Engineer: The target is a KTSC domain-containing protein from Methanoculleus: MQSRVVASGAITSAEYDQHSGSLDILFGNGETFRYYGVPPDVYRGLMASTSPMAYFEVAIEGRYSFTRTTR

The starting antibody Fv, with heavy (HC) and light (LC) chains each numbered sequentially, is: VH: QVQLVETGGGLVQPGGSLRLSCEASEIDFSSHFWTWVRQAPGKGLEWVSLITRRSYTLLSDSLKGRFTVSRDNSKNTMNLEMNSLRAGDTAVYYCARFNAEVSGNMDVWGQGTTVTVSS VL: AIQLTQSPSSLSASVGDRVTITCQATHDSDTPVNWYQQKPGKAPKLLIYDTSTLHTGVPSRFSGSGFGTTFTFTISSLQPEDIATYFCHQFHVEDNIFGPGTKVEIK

Backbone model:
Amino acid sequence: MQSRVVASGAITSAEYDQHSGSLDILFGNGETFRYYGVPPDVYRGLMASTSPMAYFEVAIEGRYSFTRTTR
Amino acid sequence: QVQLVETGGGLVQPGGSLRLSCEASEIDFSSHFWTWVRQAPGKGLEWVSLITRRSYTLLSDSLKGRFTVSRDNSKNTMNLEMNSLRAGDTAVYYCARFNAEVSGNMDVWGQGTTVTVSS
Amino acid sequence: AIQLTQSPSSLSASVGDRVTITCQATHDSDTPVNWYQQKPGKAPKLLIYDTSTLHTGVPSRFSGSGFGTTFTFTISSLQPEDIATYFCHQFHVEDNIFGPGTKVEIK
Repeated sequence: MQSRVVASGAITSAEYDQHSGSLDILFGNGETFRYYGVPPDVYRGLMASTSPMAYFEVAIEGRYSFTRTTR
Repeated sequence: QVQLVETGGGLVQPGGSLRLSCEASEIDFSSHFWTWVRQAPGKGLEWVSLITRRSYTLLSDSLKGRFTVSRDNSKNTMNLEMNSLRAGDTAVYYCARFNAEVSGNMDVWGQGTTVTVSS
Repeated sequence: AIQLTQSPSSLSASVGDRVTITCQATHDSDTPVNWYQQKPGKAPKLLIYDTSTLHTGVPSRFSGSGFGTTFTFTISSLQPEDIATYFCHQFHVEDNIFGPGTKVEIK
């Protein structure tokens, strides 16, 4: 496995655009990742989870294409 | 060749506590997700918990507050702390490697350790 | 919460018979099914994941299919070593759900 962009730090905030299916997640290291094609149920699951990082790791990370949008 | 070995099972009275351990060999333990699954005598499989690569956890709702899962990557181990044990916790406890990426499956299993809760 | 059922709960068949087990979810979650084999006194073993993909080293007589709420597991020609209980399973992020199992015996 060659290097890949890996989100680090706990989730600080999440914003979801239901129209486009875009999910923006801000992590504790200041990076924002935008995930594409995320179903509304996955977003709702993330917001309802008592363990959001576990939810992210099992349901989002590695399942959706994304871009990194911070400096 | 991957092997998982559970230890720590035994006979315990209701209200008691046990700590189970799962030791992995010949795997990069730190790069994987790990899970506990239990099976009461003569019954089916019941999921207990999952621990992620970053050590975040998911627990079955019925076990929250009583069970805690943790991992020590330097020792290639996952642990299950069980408190306030009840007769219904009597089971064989398996650890397994969990693959989240495709279908959420358990492709490597230990042979299990038996927990018996009786007065 | 989603539950899985399996039918039949047990079956007895002859060597060489085609065996089919059905796993039914209570509602469609767009979620694949995994199948495990558990021989008496042994740990479960993954046979099929992602509904239809054979796990490494699993004989081709085993197969899986399905979509929606109904999934099937088939042994095309039952062998003596296939005596086991078979479980279906789905991963739902906050829970892992197993079917109750189907016991397969040779008559």

Analyst: Every structure and outcome here is predicted, with no binding measurements involved.

Engineer: What's the verdict on the first trial, LC V to Y at position 93?

Analyst: No real change in predicted binding. Like valine, tyrosine rests against target Y55 and A59, so the larger ring finds no new partner. The starting design remains the baseline.

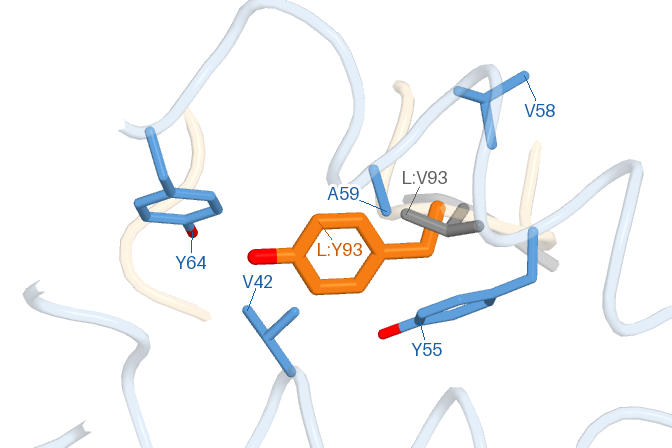
LC V93Y near target Y55 and A59, with the old side chain gray, the new orange and target residues blue. The close-ups each come from a single predicted structure, whose polar contacts are dashed; the text follows the consensus of the predictions, so the two can differ.

Engineer: Imagine LC V to G at position 93 instead. How does affinity compare?

Analyst: Predicted affinity is comparable. Glycine gives up valine's contacts and only grazes target Y55 and V58, suggesting that valine contributes little.

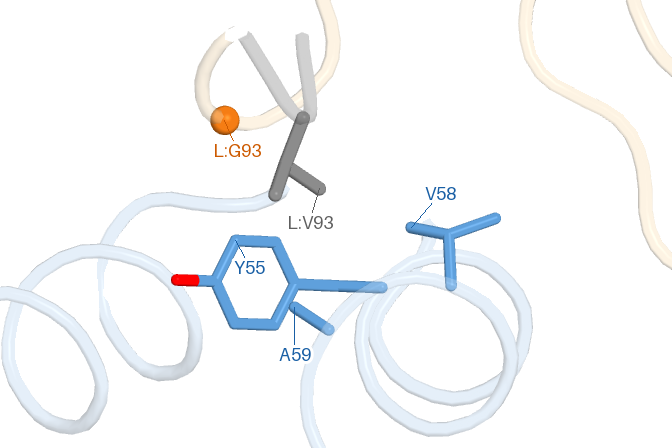
LC V93G near target Y55, V58 and A59.

Engineer: Do HC F to Y at position 33 and T to N at position 52 improve recognition?

Analyst: No, predicted recognition worsens sharply. HC F33 lies against target E57 and V58, while HC T52 touches target A54 and hydrogen-bonds to E57. The variant has no reliable placement, and either substitution could be responsible.

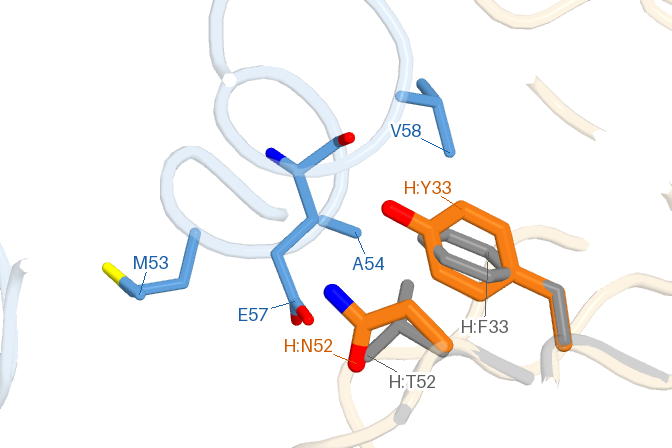
HC F33Y and T52N, overlaid on the earlier pose, near target A54, E57 and V58.

Engineer: Does pairing HC F to E at position 33 with Y to I at position 56 make a poorer binder?

Analyst: Yes, a far poorer one is predicted, with no dependable pose. Glutamate could be repelled by target E57, and isoleucine removes the ring covering target M53 and A54. Their effects aren't separated here.

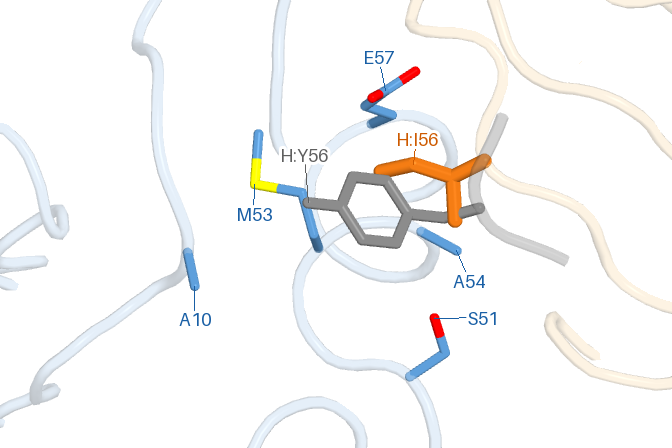
HC Y56I near target M53 and A54.

Engineer: Does LC F to Y at position 91, in CDR-L3, help or hurt?

Analyst: It hurts predicted binding. Both rings contact target V58, and HC R53 even gains a backbone hydrogen bond to target E57. The contacts don't explain the loss.

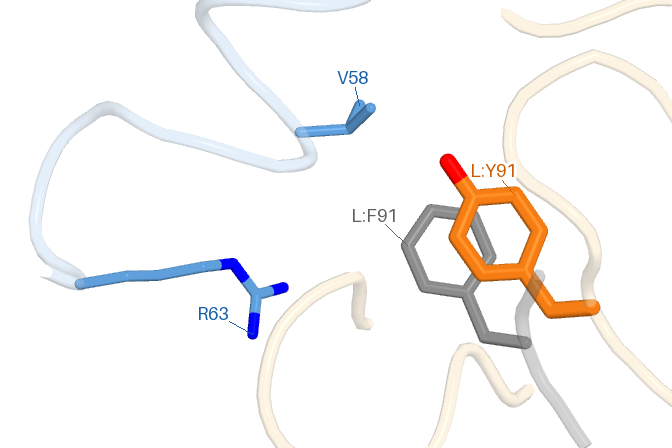
LC F91Y near target V58 and R63.

Engineer: Rate HC T to H at position 52.

Analyst: Most likely very harmful, since the prediction yields no trustworthy pose. Threonine fits against target A54 and hydrogen-bonds to E57; a bulky ring probably cannot do the same in that space.

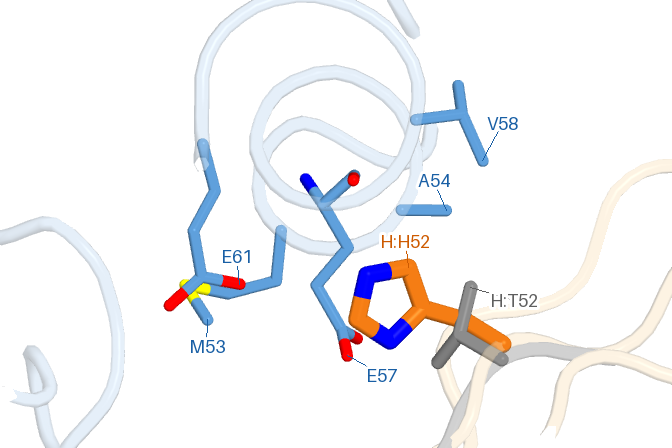
HC T52H, overlaid on the earlier pose, near target A54 and E57.

Engineer: What's the verdict on HC R to V at position 54?

Analyst: Much weaker predicted binding. This CDR-H2 arginine forms salt bridges with target E57 and E61, touches M53, and hydrogen-bonds to the A7 backbone. Its own backbone also bonds to target E57. With valine the pose is uncertain, so the decisive loss is unclear.

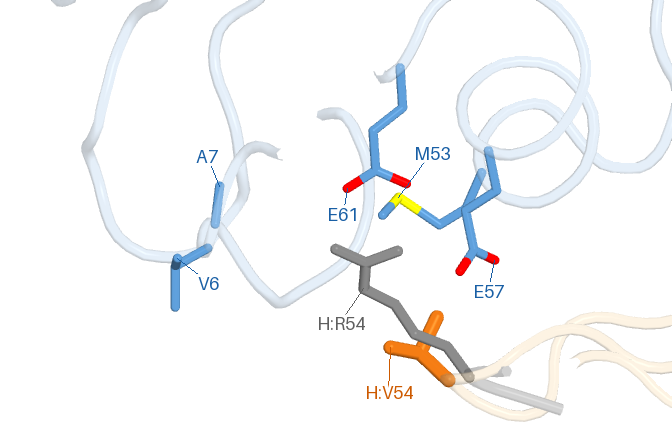
HC R54V near target A7, M53, E57 and E61.

Engineer: How does affinity compare with HC R to S at position 54 plus A to L at position 100?

Analyst: It is predicted to be roughly unchanged. Serine loses the salt bridges but hydrogen-bonds to target R4 and E57, keeping the backbone bond to E57. Leucine retains alanine's contact with target V58 and backbone bond to R63. Arginine seems dispensable, at least in this pairing.

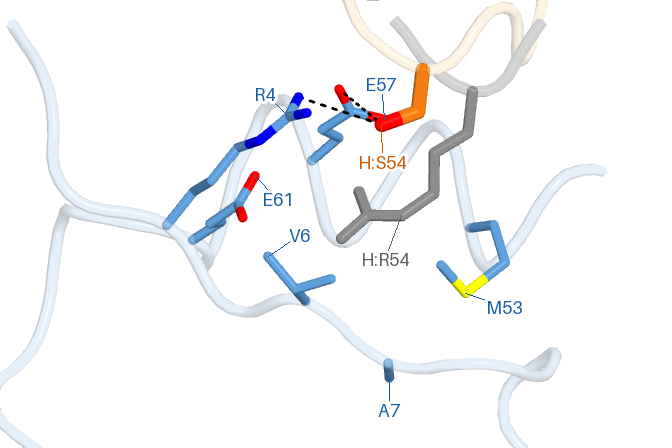
HC R54S near target R4, E57 and E61.

Engineer: Does HC Y to I at position 56, alone, improve recognition?

Analyst: No, predicted recognition worsens. Isoleucine still meets target M53 and A54, but HC T57 loses its backbone hydrogen bond to target S51, and LC V93 loses touch with target A59. The ring may help seat the neighboring loops.

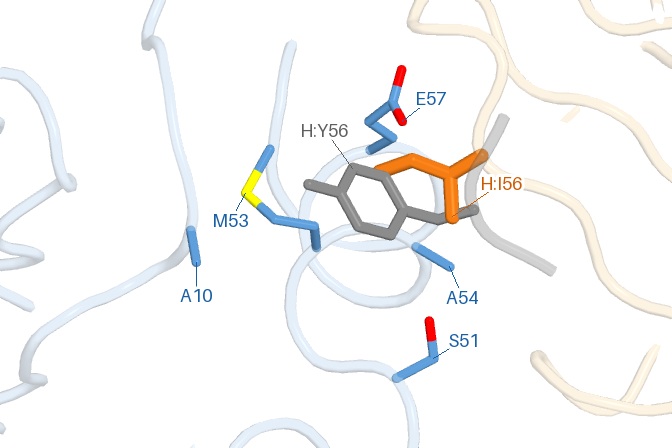
HC Y56I near target S51, M53 and A54.

Engineer: Is the variant with HC F to H at position 33 a poorer binder?

Analyst: No, it is predicted to bind better and becomes the baseline. This CDR-H1 histidine keeps the contact with target V58 but drops that with E57, while HC R53 gains a salt bridge to target E61. A smaller, polar ring may sit more comfortably near these acidic residues.

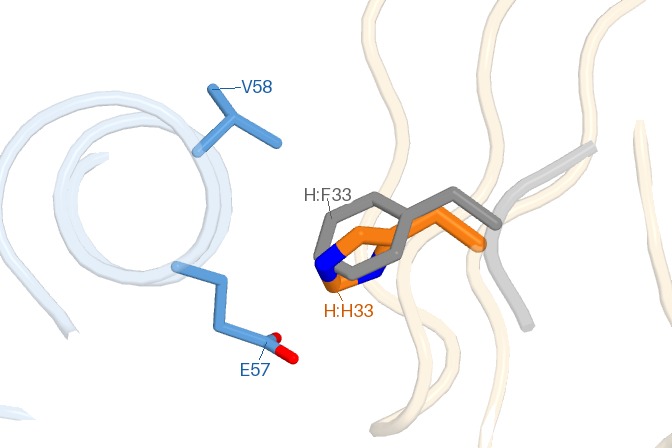
HC F33H near target E57 and V58.

Engineer: Do HC H to F at position 33 and LC H to G at position 92 help or hurt?

Analyst: Together they hurt predicted binding. Phenylalanine touches target E57 again, and the bridge from HC R53 to target E61 disappears. That mirrors the previous trial, though LC position 92 could matter despite neither residue making steady target contact.

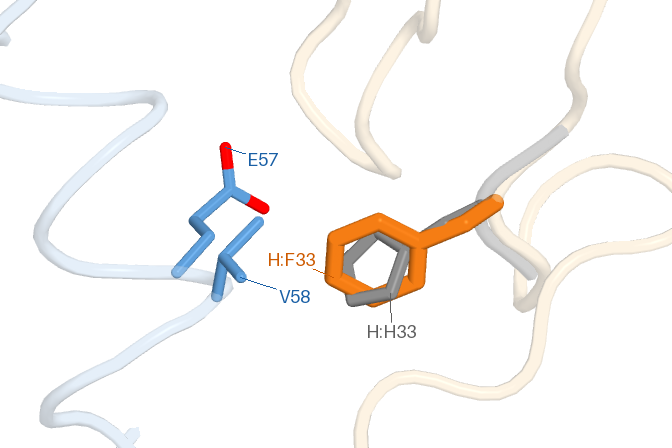
HC H33F near target E57 and V58.

Engineer: Rate HC T to V at position 52 with Y to E at position 56.

Analyst: Very harmful, by prediction. Valine keeps threonine's shape and contacts but lacks the hydroxyl that bonds to target E57. Glutamate replaces a ring with a charge against nonpolar target M53 and A54. Both are plausible causes.

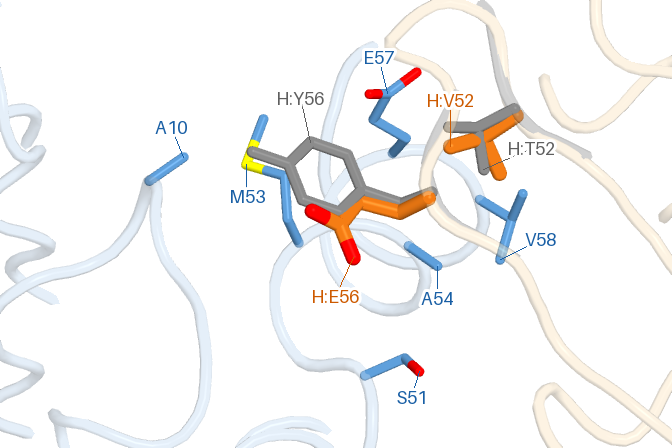
HC T52V and Y56E near target M53, A54 and E57.

Engineer: What's the verdict on LC V to Y at position 93 with E to D at position 94?

Analyst: Stronger predicted binding, and both carry forward. Valine's partners were target Y55 and A59; tyrosine instead lies along the helix at R44, G45 and A48. Aspartate keeps glutamate's hydrogen bond to target S49 and adds one to the T50 backbone. HC K64 also bonds to target T50, and the LC D30 backbone to target D41. Tyrosine alone was neutral earlier, so the shorter acid may permit this rearrangement, but aspartate is never tried alone.

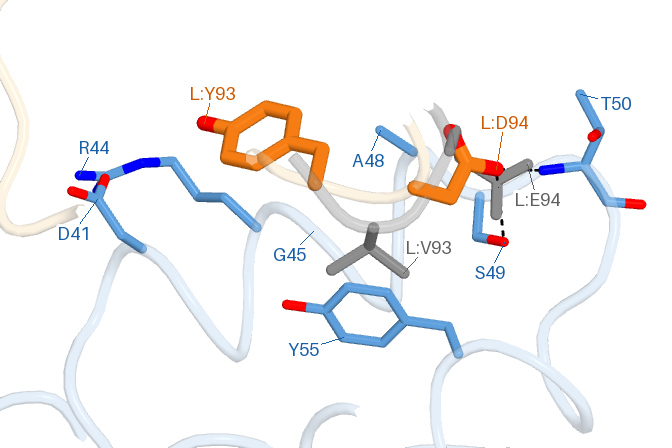
LC V93Y and E94D, with the old binder overlaid on the new pose, near target R44, A48, S49 and T50.

Engineer: Imagine HC F to Y at position 98, in CDR-H3. How does affinity compare?

Analyst: Predicted affinity is higher, making this the baseline. Either ring touches target V58, so the gain seems indirect. LC F91 now reaches target Y55, LC Y93 hydrogen-bonds to target D41, and LC D94 adds a bond to target T50. LC D30 loses its backbone bond to target D41, but also an unfavorable closeness of like charges.

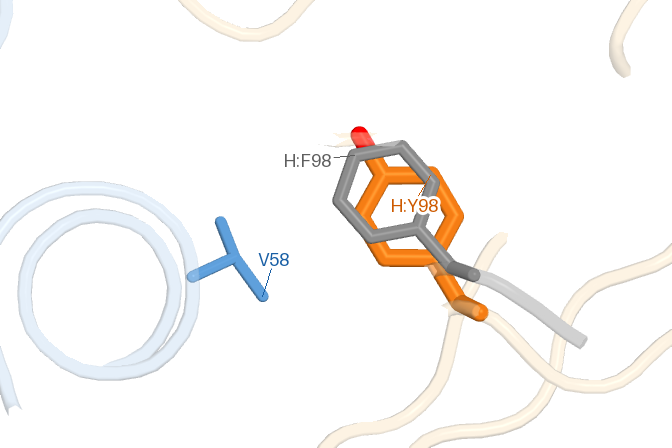
HC F98Y beside target V58.

Engineer: Does HC L to H at position 58 improve recognition?

Analyst: No, predicted recognition declines. Histidine trades leucine's nonpolar contact with target A54 for a hydrogen bond to S51. LC Y93 loses its hold on target D41 and A48, and LC D94 loses a bond to target T50. One new bond apparently cannot compensate.

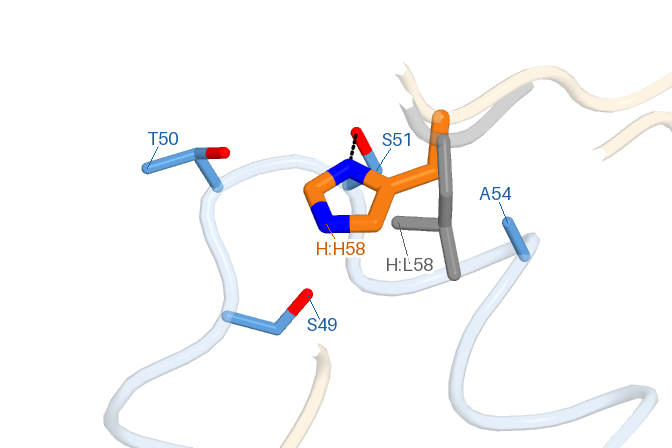
HC L58H near target S51 and A54.

Engineer: Does HC S to G at position 103 make a poorer binder?

Analyst: No, the prediction is for an equivalent one, and serine stays. Both residues merely brush target R63, so little seems at stake.

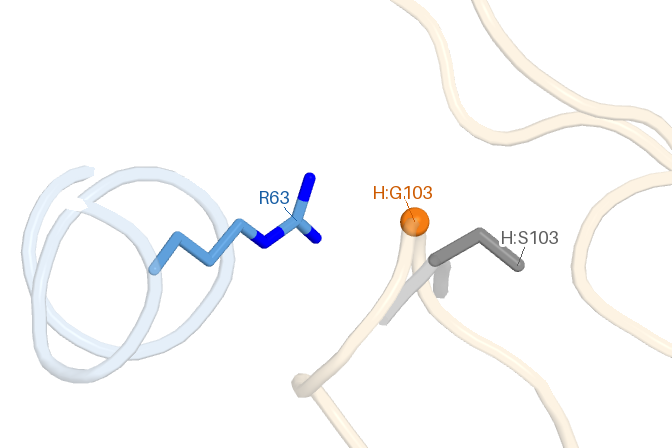
HC S103G beside target R63.

Engineer: Does HC R to L at position 54 help or hurt?

Analyst: Neither, as predicted, so arginine stays. Leucine loses the salt bridges to target E57 and E61, the M53 contact and a bond to the V5 backbone. It still touches target E57 and, like serine, keeps the backbone bond to it. That bond may matter more than charge, and valine's branching next to the backbone may disturb it.

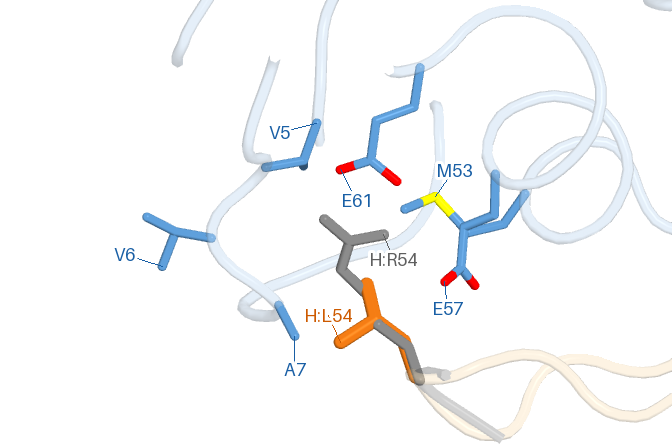
HC R54L near target V5, M53, E57 and E61.

Engineer: Which design is best overall?

Analyst: The one with HC H33 and Y98 and LC Y93 and D94, predicted to bind far better than the start, with a confident interface: VH: QVQLVETGGGLVQPGGSLRLSCEASEIDFSSHHWTWVRQAPGKGLEWVSLITRRSYTLLSDSLKGRFTVSRDNSKNTMNLEMNSLRAGDTAVYYCARYNAEVSGNMDVWGQGTTVTVSS VL: AIQLTQSPSSLSASVGDRVTITCQATHDSDTPVNWYQQKPGKAPKLLIYDTSTLHTGVPSRFSGSGFGTTFTFTISSLQPEDIATYFCHQFHYDDNIFGPGTKVEIK

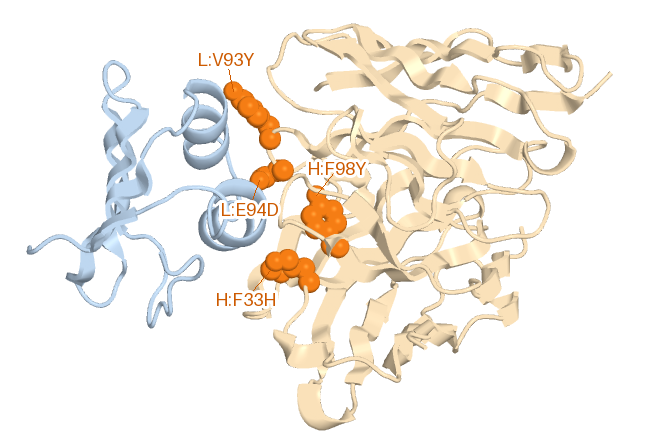
The final complex, with the target pale blue, the binder pale orange and changed side chains as orange spheres.

Engineer: What does this target want from a binder?

Analyst: The predictions favor close coverage of the target helix spanning M53 to V58. In CDR-H2, that means small, hydroxyl-bearing HC T52 bonding to target E57, aromatic HC Y56 over target M53 and A54, and nonpolar HC L58 against target A54. HC position 54 tolerates arginine or leucine, both keeping the backbone bond to target E57.

Around target V58, they favor histidine at HC 33, tyrosine at HC 98 and phenylalanine at LC 91. LC Y93 and D94 together extend the interface to target D41 through T50, while the CDR-H3 backbone holds target R63.

They disfavor histidine at HC 52 or 58, valine at HC 54, isoleucine at HC 56 and tyrosine at LC 91. Glutamate at HC 33 or 56 also looks risky, though each appears only in a paired substitution.